# Substitutions in a nanobody directed at a heptose bisphosphate phosphatase

A tyrosine on a strand, flanked by helices bearing charged side chains, marks the site examined here on D,D-heptose 1,7-bisphosphate phosphatase from Lentisphaerota. All structures and binding effects described below were computed, and none was measured at the bench.

Target sequence: MRQRYVFLDRDDTLIVDKQYLREPAGIEFTPRALEGLQRLQAAGYGLVLVTNQSGIGRGLLTENDLAAVHARLRELLARQGLALDAIYYCPHHPQDGCRCRKPATGMLEQACRDFAVDIAQSVMIGDSEADIRMGRAFGLATIQLRLDDSRPNHGADYLAADLAEAADWLLKRPPSPHGKHAEG

Starting nanobody: QVQLVESGGGSVQAGGSLRLSCAASGKIFTIKMYGWFRQAPGKEREGVAALTTKSGTTYYADSVKGRFTVSLDNAKNTVYLQMNSLKPEDTALYYCAASKVVITGWDNEGWYDYWGQGTQVTVSA

Residues are numbered sequentially along each chain, without an antibody numbering scheme. In the starting model, the nanobody's CDR3 loop paired with the target strand around Ile87, while CDR2 lay against target Arg113 and Asp114. Each mutant was made from, and compared with, the best design so far, called the parent.

1. G105Q, applied to this binder, yielded a far looser predicted complex. Gly105 in CDR3 had only grazed target Tyr89, and with glutamine no reliable pose emerged. The loop may have needed the small size or backbone freedom of glycine.

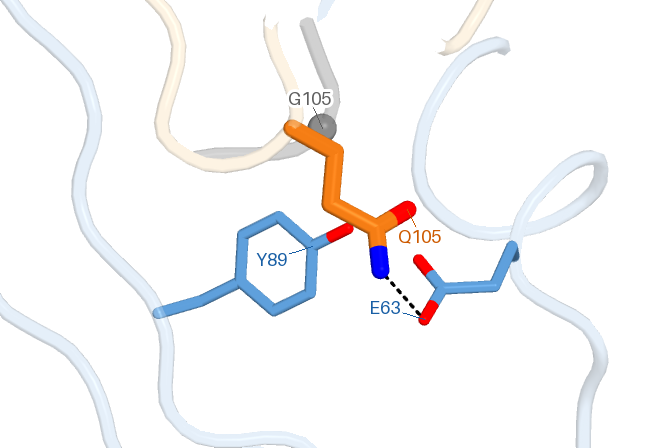
G105Q near target Glu63 and Tyr89, with the old side chain gray, the new one orange and target residues blue. Here and below, any dashes link polar atoms that lie close in one sampled model; a bond that most other predictions lack is treated as absent in the text.

2. In the D113N mutant, the modelled association was far weaker than in the parent. The binder's Asp113, in CDR3, had formed a salt bridge with target Arg74, whereas the mutant could not be placed with confidence. Asparagine has nearly the same shape but no charge, which suggested that the charge mattered.

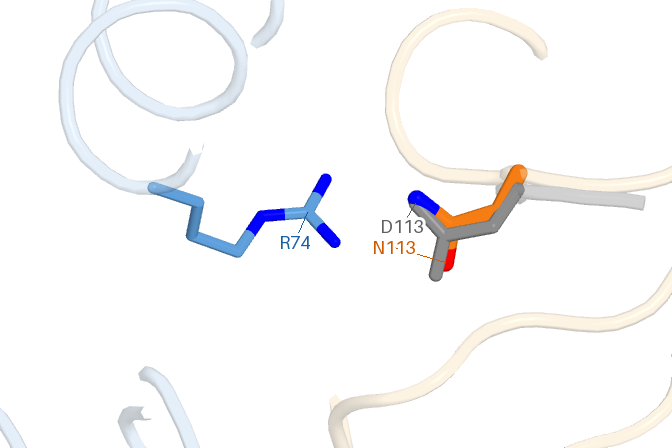
D113N beside target Arg74.

3. As for T104A, the binder was predicted to bind much worse. Thr104 in CDR3 had paired backbone to backbone with target Ile87, hydrogen-bonded to the backbone of Tyr89 and packed against that residue. Alanine, which gave no dependable pose, offers neither a hydroxyl nor much packing surface.

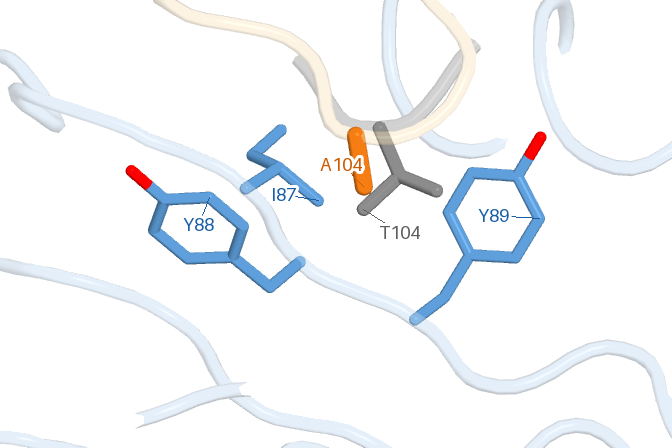
T104A with target Ile87, Tyr88 and Tyr89.

4. On this prediction, T52H would make binding far weaker. Thr52 in CDR2 had rested against target Asp114, and the histidine mutant found no convincing position. A ring was perhaps too bulky for the space.

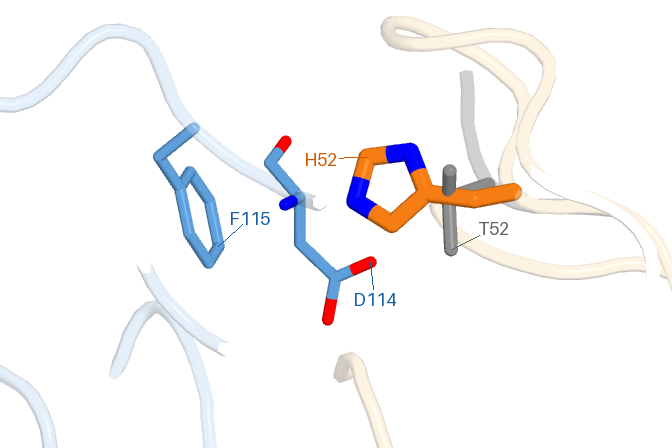
T52H beside target Asp114 and Phe115.

5. With G105W, predicted binding went down sharply. The glycine's slight contact with target Tyr89 gave way to an uncertain pose, as it had with glutamine. Both results suggested little tolerance for a large side chain here, whether polar or aromatic.

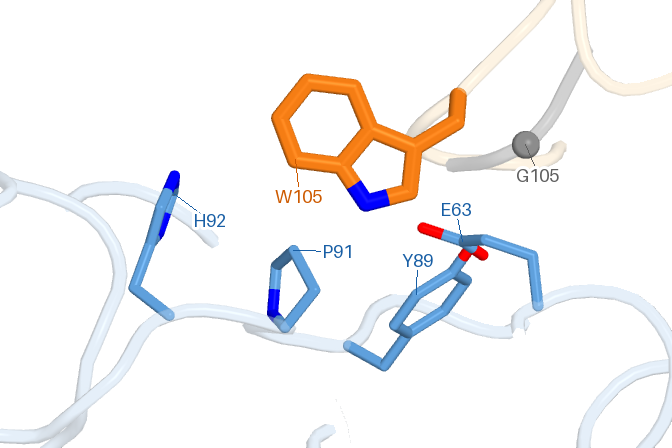
G105W among target Glu63, Tyr89, Pro91 and His92.

6. Carrying W111Y, the binder formed a far stronger modelled interaction than the parent. Trp111 in CDR3 had packed on target Ala67, His70, Ile87 and Tyr89. Tyrosine kept the first two contacts and added a hydrogen bond to His70, while binder Ile103 took up packing on Ile87 and Tyr89. The new bond and the repacking may both have helped. This mutant became the parent.

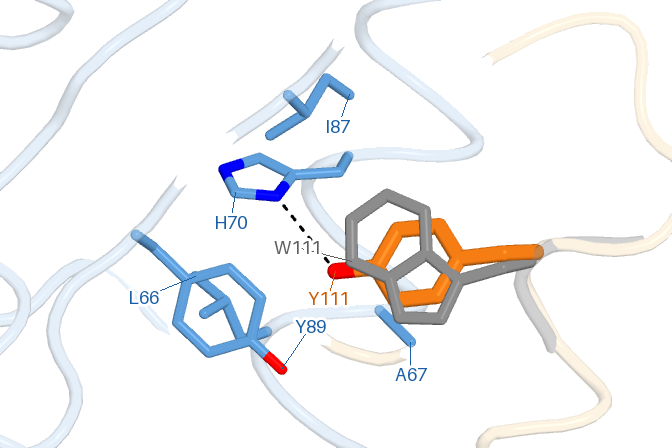
W111Y with target Ala67, His70, Ile87 and Tyr89.

7. N108D yielded a looser binder by prediction. Asn108 in CDR3 had hydrogen-bonded to target Asn64, but aspartate merely brushed Glu63, Asn64 and Ala67. Binder Ile103 also lost its packing on target Tyr89, and binder Lys54 a hydrogen bond to target Gln3. Aspartate lacks the amide's hydrogen-bond donor, and Glu63 may have repelled it.

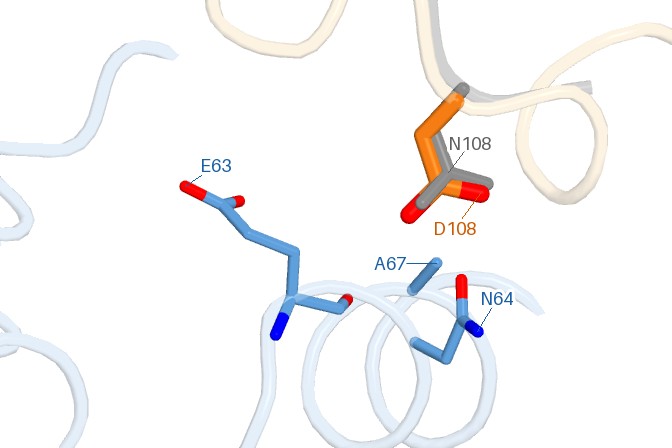
N108D near target Glu63, Asn64 and Ala67.

8. In the T104M/G110V mutant, the computed association was weaker than in the parent. Met104 kept the backbone pairing with target Ile87 and packed on Tyr88 and Tyr89, but lost the hydrogen bond to Tyr89. Val110, also in CDR3, packed on target Ala67, where glycine had skimmed Ala71. Binder Tyr111 gained a backbone hydrogen bond to target Arg74, but binder residues 101 to 103 each lost some packing on the strand. Neither substitution could be blamed individually.

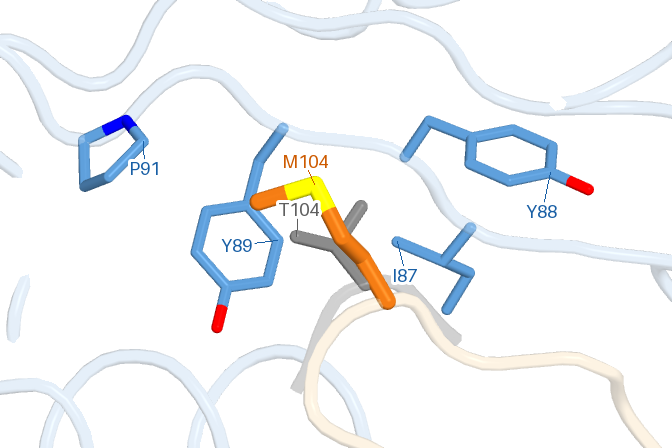
T104M with target Ile87, Tyr88, Tyr89 and Pro91.

9. As for S55L/D113R, the binder was expected to bind far worse. Ser55 in CDR2 had hydrogen-bonded to the backbone of target Arg113 and Asp114, and the mutant had no trustworthy pose. Leucine removed that hydroxyl, while arginine replaced the partner of target Arg74 with a like charge. The charge reversal might have sufficed, given D113N, but it was not tested alone.

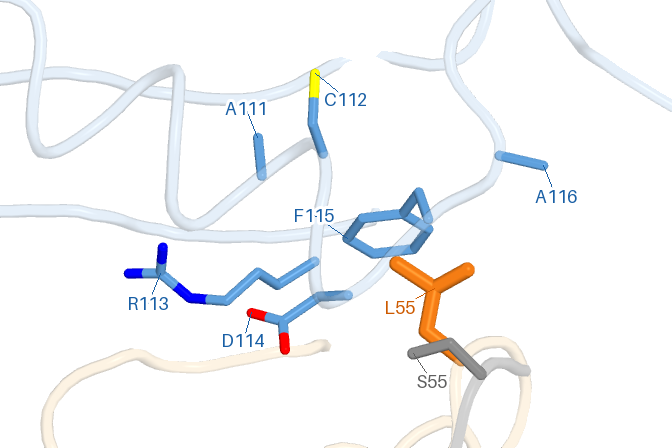
S55L, laid onto the parent's pose, near target Arg113, Asp114 and Phe115.

10. On this prediction, I103T/D107Y would make binding far stronger. Ile103 in CDR3 had packed on target Ile87 and Tyr89; threonine kept the Ile87 contact and added a hydrogen bond to its backbone. Binder Asp107 had made no lasting contact, whereas tyrosine packed on target Glu63 and hydrogen-bonded to both Glu63 and Tyr89. Removing an acid near Glu63 may also have helped, though the credit could not be divided between the substitutions. Binder Lys54 lost its bond to target Gln3. Both substitutions were carried forward in the new parent.

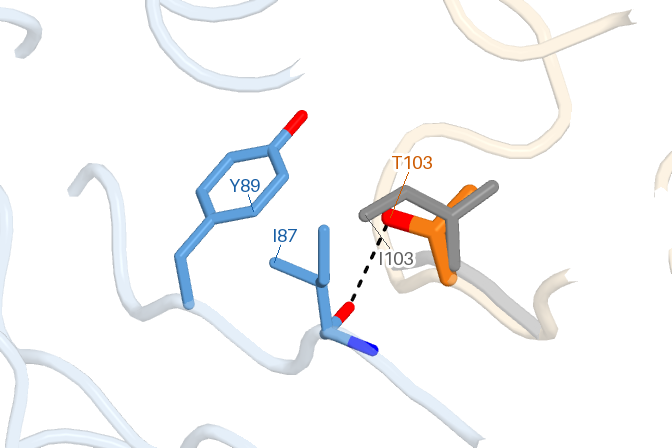
I103T beside target Ile87 and Tyr89.

11. With K54G/Y111W, predicted binding stayed about level, and the parent was retained. Lys54 in CDR2 had scarcely touched target Asp114 and Phe115, and glycine made no steady contact. Trp111 gave up the hydrogen bond to target His70 but regained packing on Ile87 and Tyr89, while binder Thr103 lost its packing on Ile87. Tyrosine's earlier advantage may therefore have depended on its neighbors, although K54G could have masked a difference.

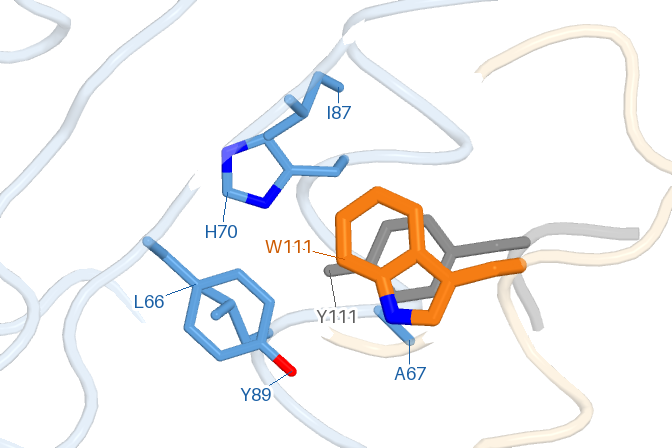
Y111W with target Ala67, His70, Ile87 and Tyr89.

12. Carrying Y111F, the binder formed a weaker modelled interaction than the parent. Phenylalanine still packed on target Ala67 and His70 and also reached Tyr89, but the hydrogen bond to His70 was gone, as was binder Thr103's packing on target Ile87. It seemed to offer neither tyrosine's hydroxyl nor enough of tryptophan's breadth to compensate.

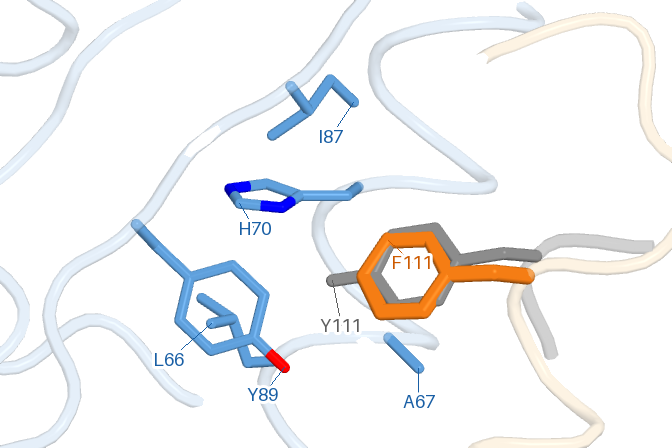
Y111F with target Ala67, His70, Ile87 and Tyr89.

13. S99A yielded a binder predicted to be roughly equivalent to the parent, and was not kept. Ser99 in CDR3 had lain just within reach of target Arg74, and alanine made no persistent contact. Binder Tyr111 gained a backbone hydrogen bond to Arg74. The serine hydroxyl appeared dispensable.

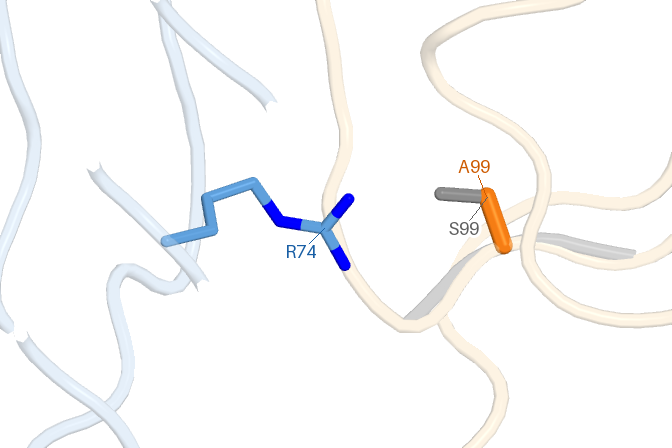
S99A near target Arg74.

14. In the V101P/T103D mutant, the modelled association was far weaker than in the parent. Val101 in CDR3 had packed on target Arg74, Leu84, Ala86 and Ile87, and Thr103 had bonded to the Ile87 backbone. No credible pose remained. Proline could have distorted the paired segment, or aspartate could have buried a charge against Ile87.

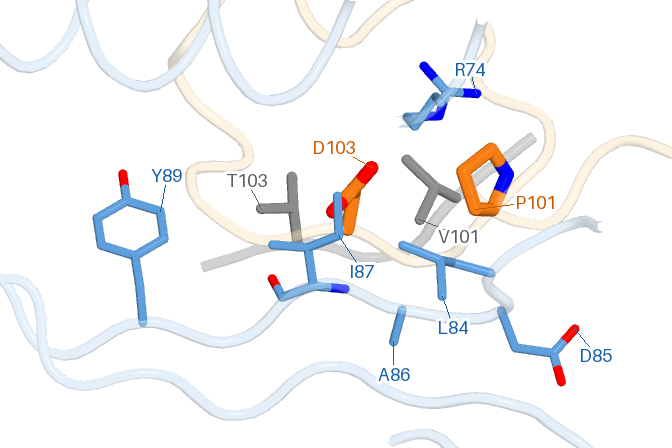
V101P/T103D, laid onto the parent's pose, with target Arg74 and Leu84 to Ile87.

15. As for G105P/N108D, the binder was computed to bind much worse. Gly105 had lightly touched target Tyr89 and Asn108 had bonded to target Asn64, but the mutant's placement was unresolved. N108D alone had been less damaging in an earlier parent, so rigid proline probably added to the harm.

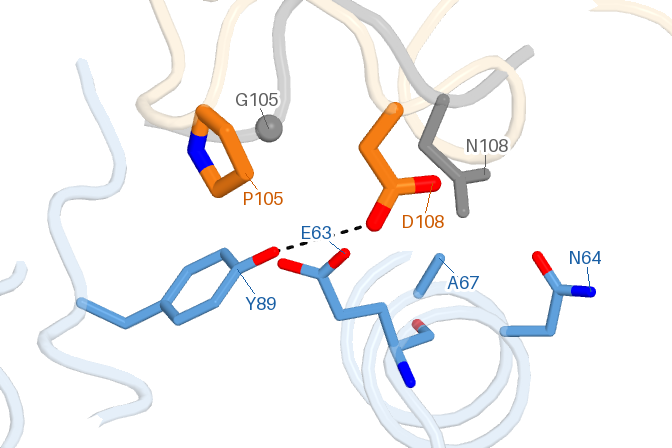
G105P/N108D near target Glu63, Asn64, Ala67 and Tyr89.

16. On this prediction, S55G would make little difference to binding, and the parent stood. Serine's packing on target Asp114 and its bonds to the backbone of target Arg113 and Asp114 gave way to a backbone-to-backbone bond with Asp114. Lys32 in the binder's CDR1 also gained packing on target Phe115. These new contacts apparently made up for the hydroxyl.

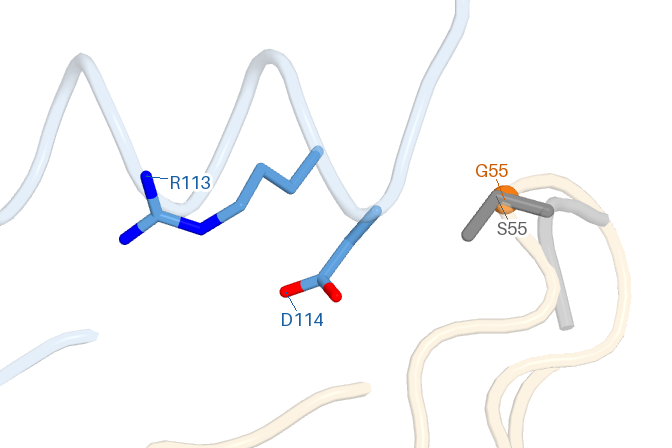
S55G beside target Arg113 and Asp114.

17. With T104S, expected binding was essentially unchanged, and threonine was retained. Serine preserved the hydrogen bonds to the backbone of target Ile87 and Tyr89, while its packing shifted from Tyr89 to Tyr88. Binder Tyr111 picked up contact with Tyr89, and binder Val102 lost contact with Tyr88. Set beside T104A, this suggested that the hydroxyl mattered more than threonine's methyl group.

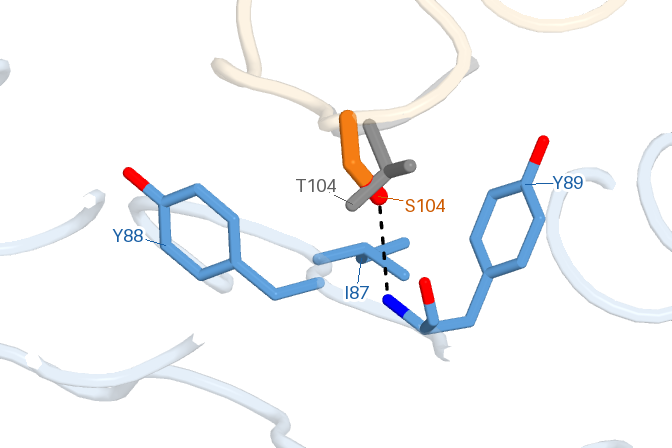
T104S with target Ile87, Tyr88 and Tyr89.

18. Carrying V101S, the binder formed a predicted interaction that about matched the parent's, and the substitution was not adopted. Serine traded valine's packing for hydrogen bonds to target Arg74 and the Leu84 backbone. Binder Tyr111 gained a backbone bond to Arg74, while binder Thr103 lost packing on target Ile87. Polar contacts evidently could stand in for nonpolar ones here.

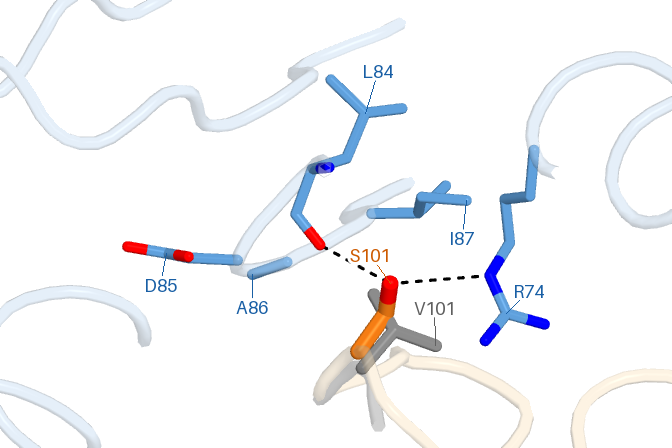
V101S with target Arg74 and Leu84 to Ile87.

The best design overall was the mutant from step 10, carrying I103T/D107Y/W111Y. It was predicted to bind far better than the starting nanobody, with a confidently modelled interface.

Final nanobody: QVQLVESGGGSVQAGGSLRLSCAASGKIFTIKMYGWFRQAPGKEREGVAALTTKSGTTYYADSVKGRFTVSLDNAKNTVYLQMNSLKPEDTALYYCAASKVVTTGWYNEGYYDYWGQGTQVTVSA

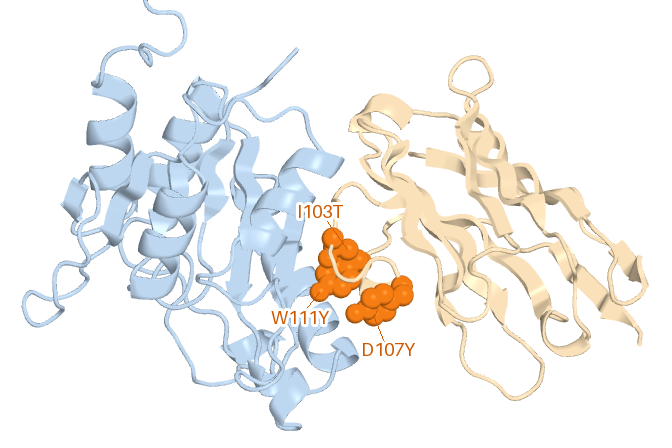
The final complex, with the target pale blue, the binder pale orange and side chains that differ from the start shown as orange spheres.

For this target, the predictions favored a CDR3 that paired with the strand from Asp85 to Tyr89 through the backbones of binder Val102 and Thr104, with a small hydroxyl-bearing residue at 104 and glycine at 105. On the neighboring target helix, they favored a binder acid at 113 facing Arg74, an amide at 108 facing Asn64, and tyrosine at 111 against His70, with tryptophan a possible alternative. Binder Thr103 and Tyr107 were favored as a pair, adding hydrogen bonds to target Ile87, Glu63 and Tyr89.

Outside CDR3, binder Lys32 formed a salt bridge with target Asp85, and Thr57 and Tyr59 bonded to the target helix spanning Gln110 to Asp114, though these three were never varied. Binder positions 55, 99 and 101 each accepted a smaller residue. The predictions argued against bulk at binder positions 52 and 105, alanine at 104, an acid at 108, phenylalanine at 111 and loss of the negative charge at 113. Proline at 101 or 105 was also suspect, although it was tried only alongside other substitutions.